Interviewer: The target is an SMI1/KNR4 family protein from Cyanophyceae.

Target sequence: MESINEQITRISEKLGRVATCTPSNVFGVEGHRFLLHQPLEVPDVERFEAKYQVKLPVGYRAFITQVANGGAGPAYGMFSLECALRCRLTESPIDVVPDDILKFPFQHTSADNPARDDEVIAMFEQADPGEITLDELDKYQLYLLYLSAGTLALCHEGCGYLHRLVVSGPTRGQMWLDGEVSEQGYYPLGVSFLEWYEKWLDDVIAGGRGTWWFNA

Starting minibinder: MFDFFDMSEEQREEVIKNLRKAFGGDEDLFEIALDLVESGPNISELEEKLEEAKEKVKGSKNKRFAYLVVNLARRFITFLKLYEEEFGGDDDDE

Computed backbone of the complex, before any changes:
């Protein structure tokens, strides 16, 4: 049975191999160029966890303290913990997120489309053109914001689609595709964080573009 | 100079495919979404296009899809700002 330490060691070895080859055909490589951001110190992660009242999934926590706090990774690159927190659908400045955004649980347990809240949709469909009130707009914005509750956005795959790690709720520790921008809803990627990262890395090492999730 | 939206042909085709899934039922909204995606990495230009898109969608018969166009622009602007914070620095990082 493989430990997290064994998986972290294997991922680090694979990253070393890729860094010496620097393949140019990898989706999104132009930005991160296989560079790793400096890992966080454990006390910094502890302060983050205390502030947002969460415990980060152990594989992700191990990766960002031992390997990298963002950098090389799937799609356009992996966000640091700080940026992963702030990547939300909001009109507000991206520097300001609610204190409860991570502790409030991500509710999805399947590929059901939560953006199809019939009550919210009916509100917009019943309003006359040009008569949407500020209250209705605020309610919709708040609804969209809290659909992403309990998650960290680890990367952007293009066209407004994100890969999110669940940190609170029934699917804690799982990676999900966020297709809310197009009303496709949230879809489970079926992998933990370390599996998600390593699948990308294995595809790259095999000469692929690093886009395994497009067919998942 | 960083060109964040300088996409390969394959990347561009995948983006267009996703946009057609999202907005293909309303050609006016699809064209606005495509224009936003093809605007390149200039945050000030994207913010201007977001404001123009908000004005154009006010006349749309489908308010839900109008708000989806705005959400697309917000995601791109948010992503670009965070991406520059994470990766947009000097190319000489060690």
């Amino acid at each position: 049975m493989e430990s997290i330490n064994e998986q972290i060691t294997r991922i680090s070895e694979k990253l070393g191999r890729v860094a010496t080859c620097t393949p140019s055909n990898v989706f999104g490589v132009e930005g991160h160029r296989f560079l790793l951001h400096q890992p966080l110190e454990v006390p910094d992660v502890e302060r983050f966890e205390a502030k947002y009242q969460v415990k980060l999934p152990v594989g992700y926590r191990a990766f960002i303290t031992q390997v990298a706090n963002g950098g090389a990774g799937p799609a356009y690159g992996m966000f640091s913990l700080e940026c992963a927190l702030r990547c939300r659908l909001t009109e507000s400045p991206i520097d300001v997120v609610p204190d409860d955004i991570l502790k409030f649980p991500f509710q999805h347990t399947s590929a059901d489309n939560p953006a199809r809240d019939d009550e919210v949709i009916a509100m917009f469909e019943q309003a006359d053109p040009g008569e949407i009130t500020l209250d209705e707009l605020d309610k919709y914005q708040l609804y969209l914001l809290y659909l992403s509750a309990g998650t960290l956005a680890l990367c952007h795959e293009g066209c407004g689609y994100l890969h999110r790690l669940v940190v609170s709720g029934p699917t804690r520790g799982q990676m999900w595709l966020d297709g809310e921008v197009s009303e496709q809803g949230y879809y489970p990627l079926g992998v933990s964080f370390l599996e998600w990262y390593e699948k990308w890395l294995d595809d790259v090492i095999a000469g692929g573009r690093g886009t395994w999730w497009f067919n998942a | 100079m960083f060109d964040f939206f300088d996409m390969s042909e394959e990347q561009r085709e995948e983006v267009i495919k996703n946009l057609r899934k999202a907005f293909g039922g309303d050609e006016d909204l699809f064209e606005i979404a495509l224009d936003l995606v093809e605007s390149g990495p200039n945050i000030s230009e994207l913010e201007e296009k977001l404001e123009e898109a908000k004005e154009k969608v006010k006349g749309s018969k489908n308010k839900r899809f109008a708000y989806l166009v705005v959400n697309l622009a917000r995601r791109f602007i948010t992503f670009l700002k965070l991406y520059e914070e994470e990766f947009g620095g000097d190319d000489d990082d060690e």

Designer: All structures and binding effects here are predicted rather than measured.

Interviewer: With binder edits Phe4 to Tyr and Leu19 to Glu, is binding tightened or loosened?

Designer: Seemingly neither, in the predictions, so the parent sequence stays. Loop residue 4 leaves target Tyr76 and only grazes Cys159. At 19, neither side chain makes a lasting contact.

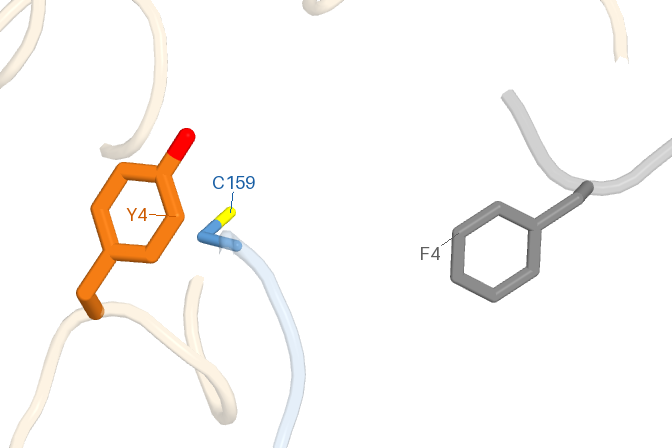
Phe4 to Tyr near target Cys159, with the old binder overlaid on the new pose: old side chain gray, new orange, target blue. Only one of the repeated predictions is pictured each time, with dashes for its possible hydrogen bonds; some don't hold up in repeat predictions, and the text doesn't count them.

Interviewer: Would Thr78 to Glu with Phe87 to Gln be preferred over the parent sequence?

Designer: No, predicted binding is far worse, and the variant has no reliable pose. In helix 4, Thr78 only skims the target, while Phe87 nestles against target Gly31, His32, His37, Gly71 and Gly77. Losing that ring is a plausible cause, though Glu78 may contribute.

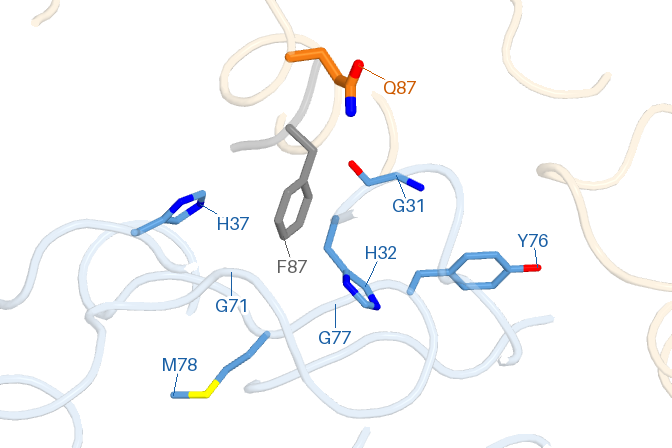
Phe87 to Gln, overlaid on the earlier pose, near target Gly31, His32 and His37.

Interviewer: How would Tyr83 to Gln with Glu86 to Tyr change the interaction?

Designer: It is predicted to weaken it. Gln83 bonds to target Tyr76's backbone but loses the ring's packing against Gly31 and Tyr76. Tyr86 trades hydrogen bonds with target Ser80 for others, apparently an inadequate exchange.

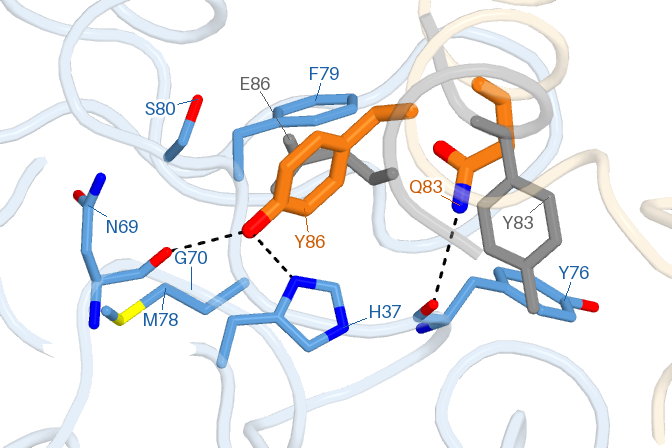
Tyr83 to Gln and Glu86 to Tyr near target His37, Tyr76 and Ser80.

Interviewer: Do Ala22 to Gly and Glu85 to Asn make a better or worse binder?

Designer: Neither; modelled binding stays comparable. Residue 22 eases off target Ser182, and residue 85 loses its salt bridge to target Arg86, suggesting neither contact is essential.

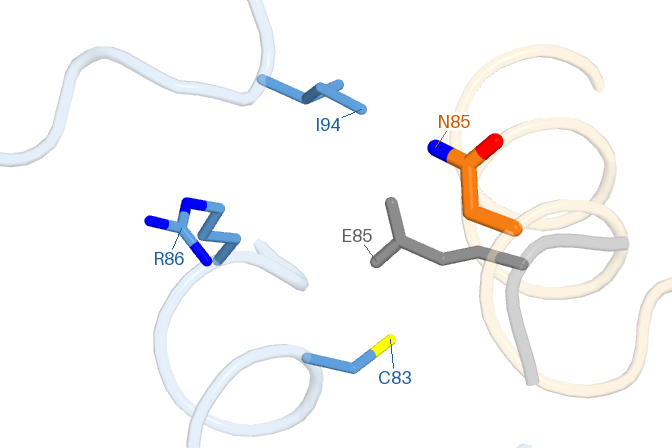
Glu85 to Asn near target Cys83, Arg86 and Ile94.

Interviewer: Categorise Arg74 to Tyr with Phe76 to Val: affinity-enhancing, reducing or neutral.

Designer: Affinity-neutral, as computed. Tyr74 replaces a salt bridge to target Glu91 with a hydrogen bond and reaches Gln141, while the smaller Val76 loses target Cys159.

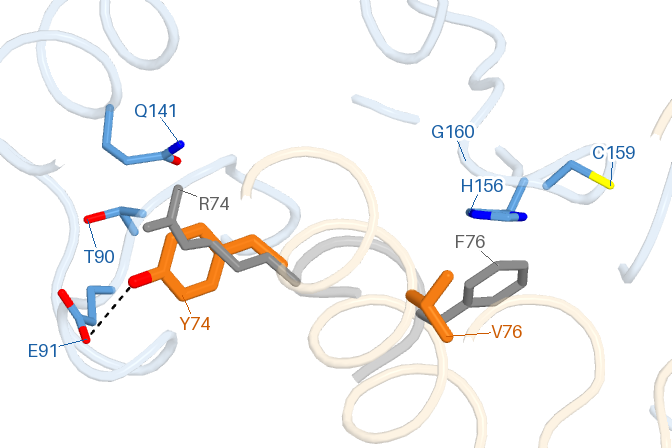
Arg74 to Tyr and Phe76 to Val near target Glu91, Gln141 and Cys159.

Interviewer: What's the verdict on Leu72 to Ala with Arg75 to Val?

Designer: Unfavourable, with weaker predicted binding. Arg75 pairs with target Asp178 and hydrogen-bonds to Gly160's backbone, and valine's side chain can do neither. Ala72 also largely loses target Val181, so either edit could be responsible.

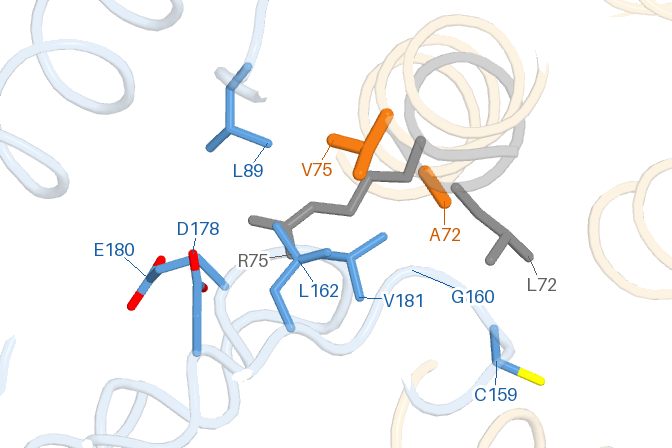
Leu72 to Ala and Arg75 to Val near target Gly160, Asp178 and Val181.

Interviewer: With Leu19 to Phe and Glu86 to Asp, is binding tightened or loosened?

Designer: Tightened, by the look of the predictions, and this becomes the parent sequence. From helix 1, Phe19 reaches target Tyr161, Val181 and Ser182, which leucine does not engage. The shorter Asp86 keeps the hydrogen bonds to target Ser80. The added packing may explain the gain, but neither edit is isolated.

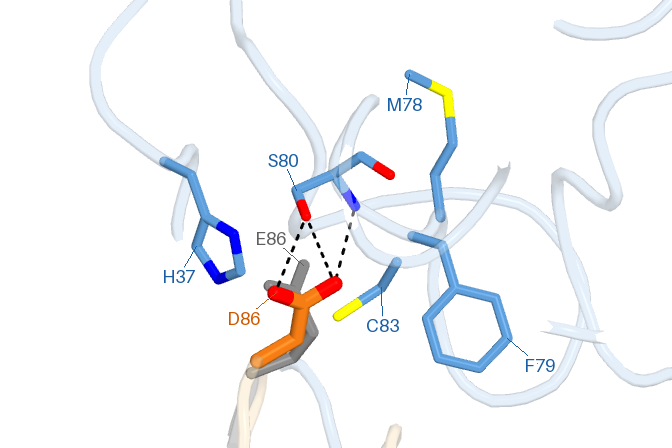
Glu86 to Asp near target His37, Phe79 and Ser80.

Interviewer: Would Asn71 to Asp with Asp86 to Glu be preferred?

Designer: No, the parent sequence is predicted to bind better. Residue 71 still touches target Leu144, and Glu86 still bonds to target Ser80, so the contacts explain little. A negative charge beside leucine may be costly.

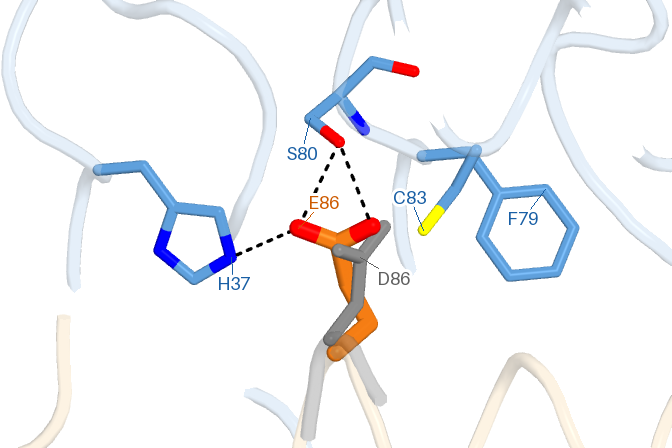
Asp86 to Glu near target His37, Ser80 and Cys83.

Interviewer: How would Ala22 to Pro with Arg74 to Ala change the interaction?

Designer: It would weaken it greatly, according to the modelling. Ala74 loses the salt bridge to target Glu91, the pose shifts, and binder Phe19 leaves target Tyr161. Pro22 still touches target Ser182, but proline lacks a backbone hydrogen-bond donor and may distort helix 1.

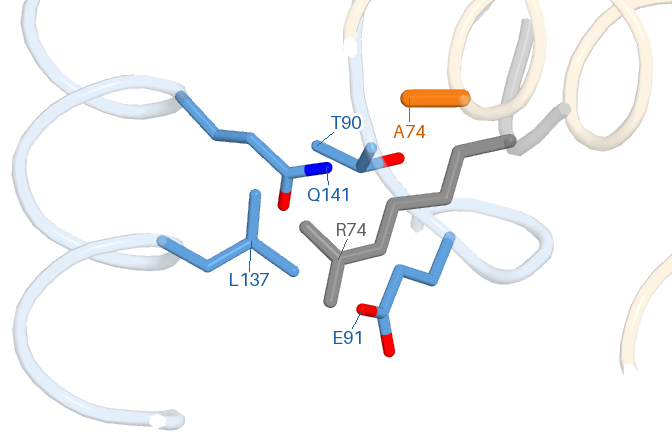
Arg74 to Ala near target Thr90, Glu91 and Gln141.

Interviewer: Do Asp6 to Glu and Glu14 to Phe make a better or worse binder?

Designer: A worse one, as predicted. Residue 6 stays peripheral, while residue 14 exchanges target Phe214 and Ala216 for Tyr161. The binder's opening loop also changes partners, leaving the cause unclear.

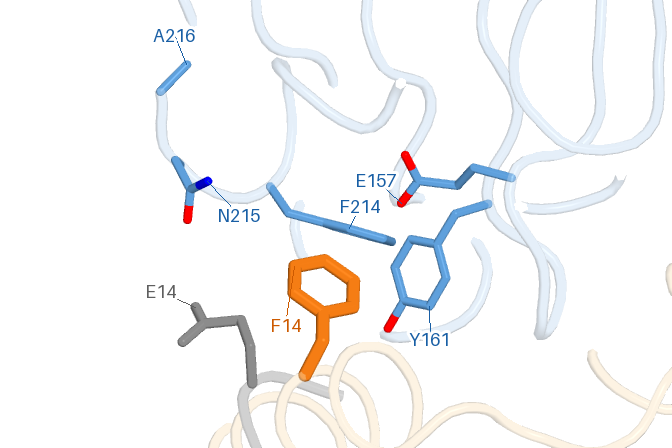
Glu14 to Phe near target Tyr161, Phe214 and Ala216.

Interviewer: Categorise the effect on affinity of Asn71 to His with binder Phe79 to Thr.

Designer: Affinity-enhancing in the predictions, so both join the parent sequence. His71 keeps target Leu144 and adds Leu89. Thr79 gives up target Phe79 but retains His156, which binder Tyr83 now touches too. The smaller threonine may make room for that ring, though the credit cannot be divided.

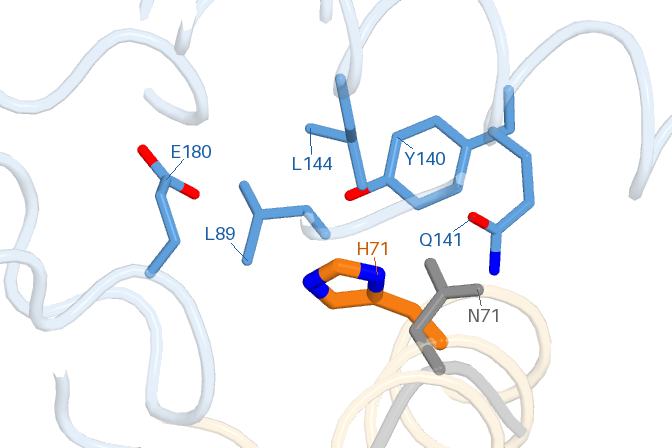
Asn71 to His near target Leu89, Tyr140 and Leu144.

Interviewer: What's the verdict on Val37 to Pro with Tyr67 to Trp?

Designer: Unfavourable: computed binding weakens. Trp67 finds new hydrogen bonds to the target backbone, but loses tyrosine's bond to target Glu136 and its contact with Leu137. Pro37 hardly alters its contact, yet could disturb helix 2.

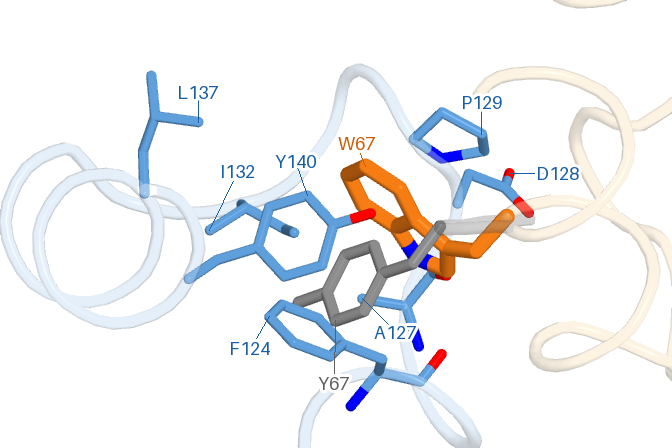
Tyr67 to Trp near target Phe124, Ile132 and Tyr140.

Interviewer: With Met7 to Lys and Phe76 to Leu, is binding tightened or loosened?

Designer: Tightened, as modelled, and both are carried forward. Lys7 keeps methionine's contacts with target Gly158 and Cys159, adds Phe27, and engages Glu157 through a salt bridge and a backbone hydrogen bond. A long chain with a positive tip seems suited to that acidic spot. Leu76 retains target Cys159 and may also contribute.

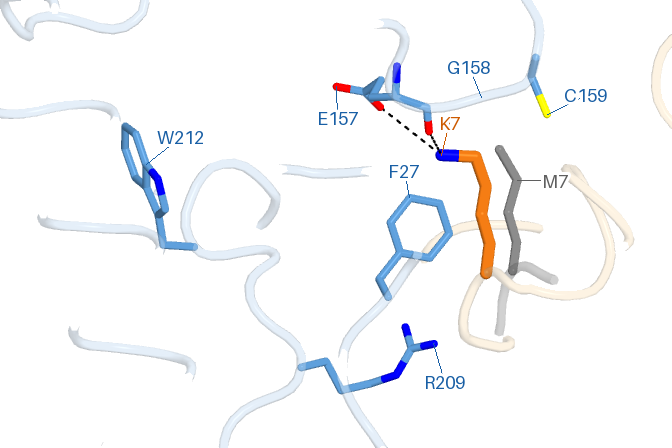
Met7 to Lys near target Phe27, Glu157 and Cys159.

Interviewer: Would Leu82 to Met with Asp91 to Phe be preferred over the parent sequence?

Designer: No; neither is predicted to bind better. Methionine covers the same target patch as leucine: Phe79, Cys83, Arg86 and Cys87. In the binder's tail, Phe91 reaches target Gly31 without evident benefit.

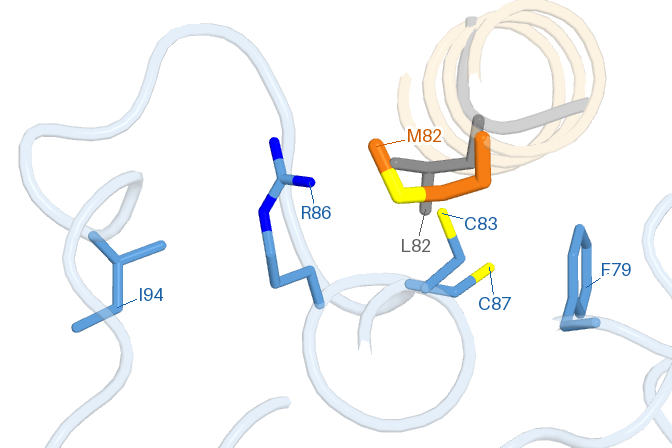
Leu82 to Met near target Phe79, Cys83 and Cys87.

Interviewer: How would Ser8 to Ala with Phe87 to Leu change the interaction?

Designer: It is expected to weaken it. Ser8 has little contact to lose. Leu87 keeps target Gly31 and His32 but misses His37, Gly71 and Gly77, suggesting this glycine-rich surface suits a broad, flat ring.

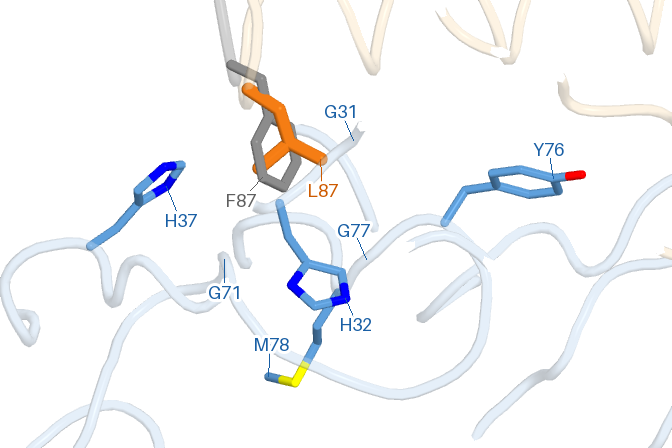
Phe87 to Leu near target His32, His37 and Gly77.

Interviewer: Do Asp3 to Gly and Leu82 to Gln make a better or worse binder?

Designer: Neither; predicted binding stays comparable. Gly3 loses a hydrogen bond to target Cys159's backbone. Gln82 keeps leucine's partners, so reach may matter more there than hydrophobicity.

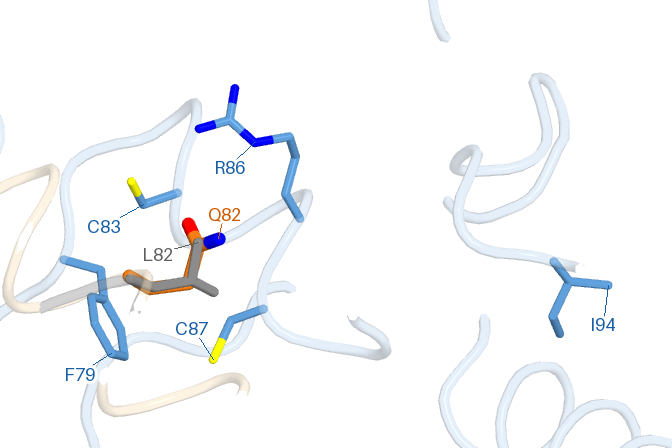
Leu82 to Gln near target Phe79, Cys83 and Arg86.

Interviewer: How would you categorise Arg74 to Asn with Asp86 to Glu?

Designer: Affinity-neutral, as computed. Asn74 only brushes target Thr90 and Gln141, where arginine rests, while Glu86 keeps the bonds to target Ser80. This hints that Asp71 explains the loss in round eight, although the parent sequence differs.

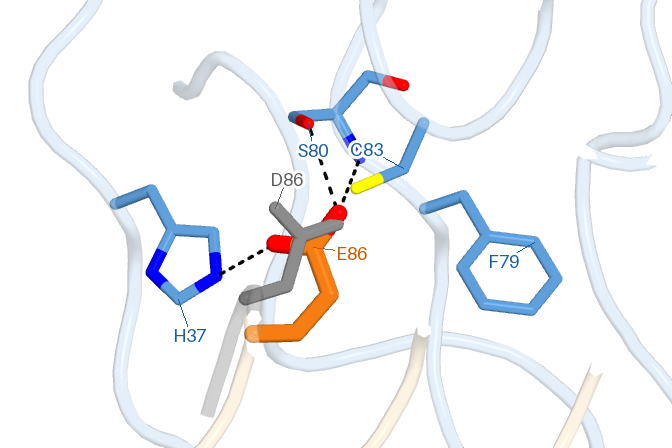
Asp86 to Glu near target His37, Phe79 and Ser80.

Interviewer: What's the verdict on Leu68 to Tyr with Arg74 to Thr?

Designer: Unfavourable, with weaker predicted binding. Tyr68 loses leucine's seat on target Val181 and Glu183, while Thr74 touches target Thr90 and Glu91. Since position 74 tolerates some replacements, the bulkier Tyr68 is the likelier cause.

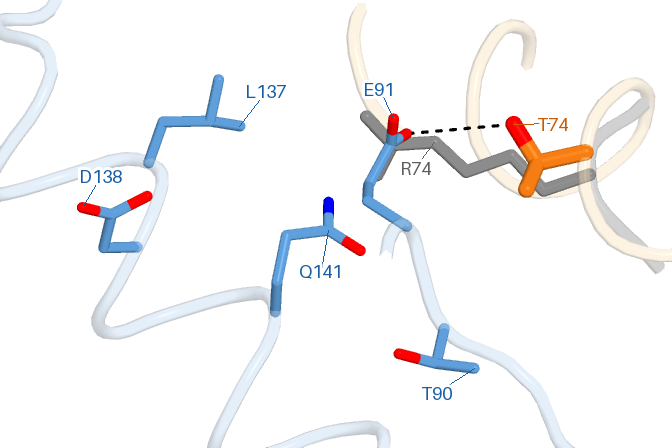
Arg74 to Thr near target Thr90, Glu91 and Gln141.

Interviewer: Which design comes out best overall?

Designer: The one from round thirteen, predicted to bind far better than the start, with a confidently modelled interface. It carries Met7 to Lys, Leu19 to Phe, Asn71 to His, Phe76 to Leu, Phe79 to Thr and Glu86 to Asp.

Final sequence: MFDFFDKSEEQREEVIKNFRKAFGGDEDLFEIALDLVESGPNISELEEKLEEAKEKVKGSKNKRFAYLVVHLARRLITTLKLYEEDFGGDDDDE

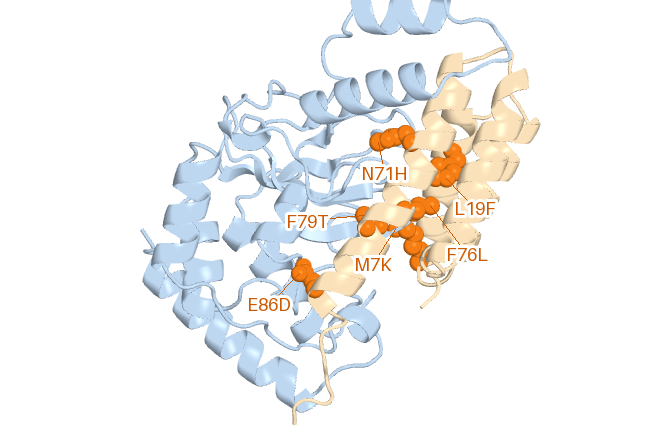
The final complex, with target pale blue, binder pale orange and edited side chains as orange spheres.

Interviewer: What does this target want from a binder?

Designer: The edits come in pairs, so individual preferences are inferences. The predictions favour an interface carried by helix 4: tyrosine at 67 against target Phe124 and Tyr140, leucines at 68 and 72 on target Val181, and arginine at 75 for target Asp178. Further along, they favour aromatic rings at 83 and 87, and an acid at 86 bonding to target Ser80.

The predicted gains come with a positive residue at 7 beside target Glu157, an aromatic at 19 against target Tyr161, histidine at 71 on target Leu144, and smaller side chains at 76, 79 and 86. Binder positions 82 and 85 look permissive, and 74 accepts tyrosine or asparagine.

The predictions argue against proline within helices, an acid at 71, bulkier rings at 67 or 68, and giving up the binder's Arg75 or Phe87.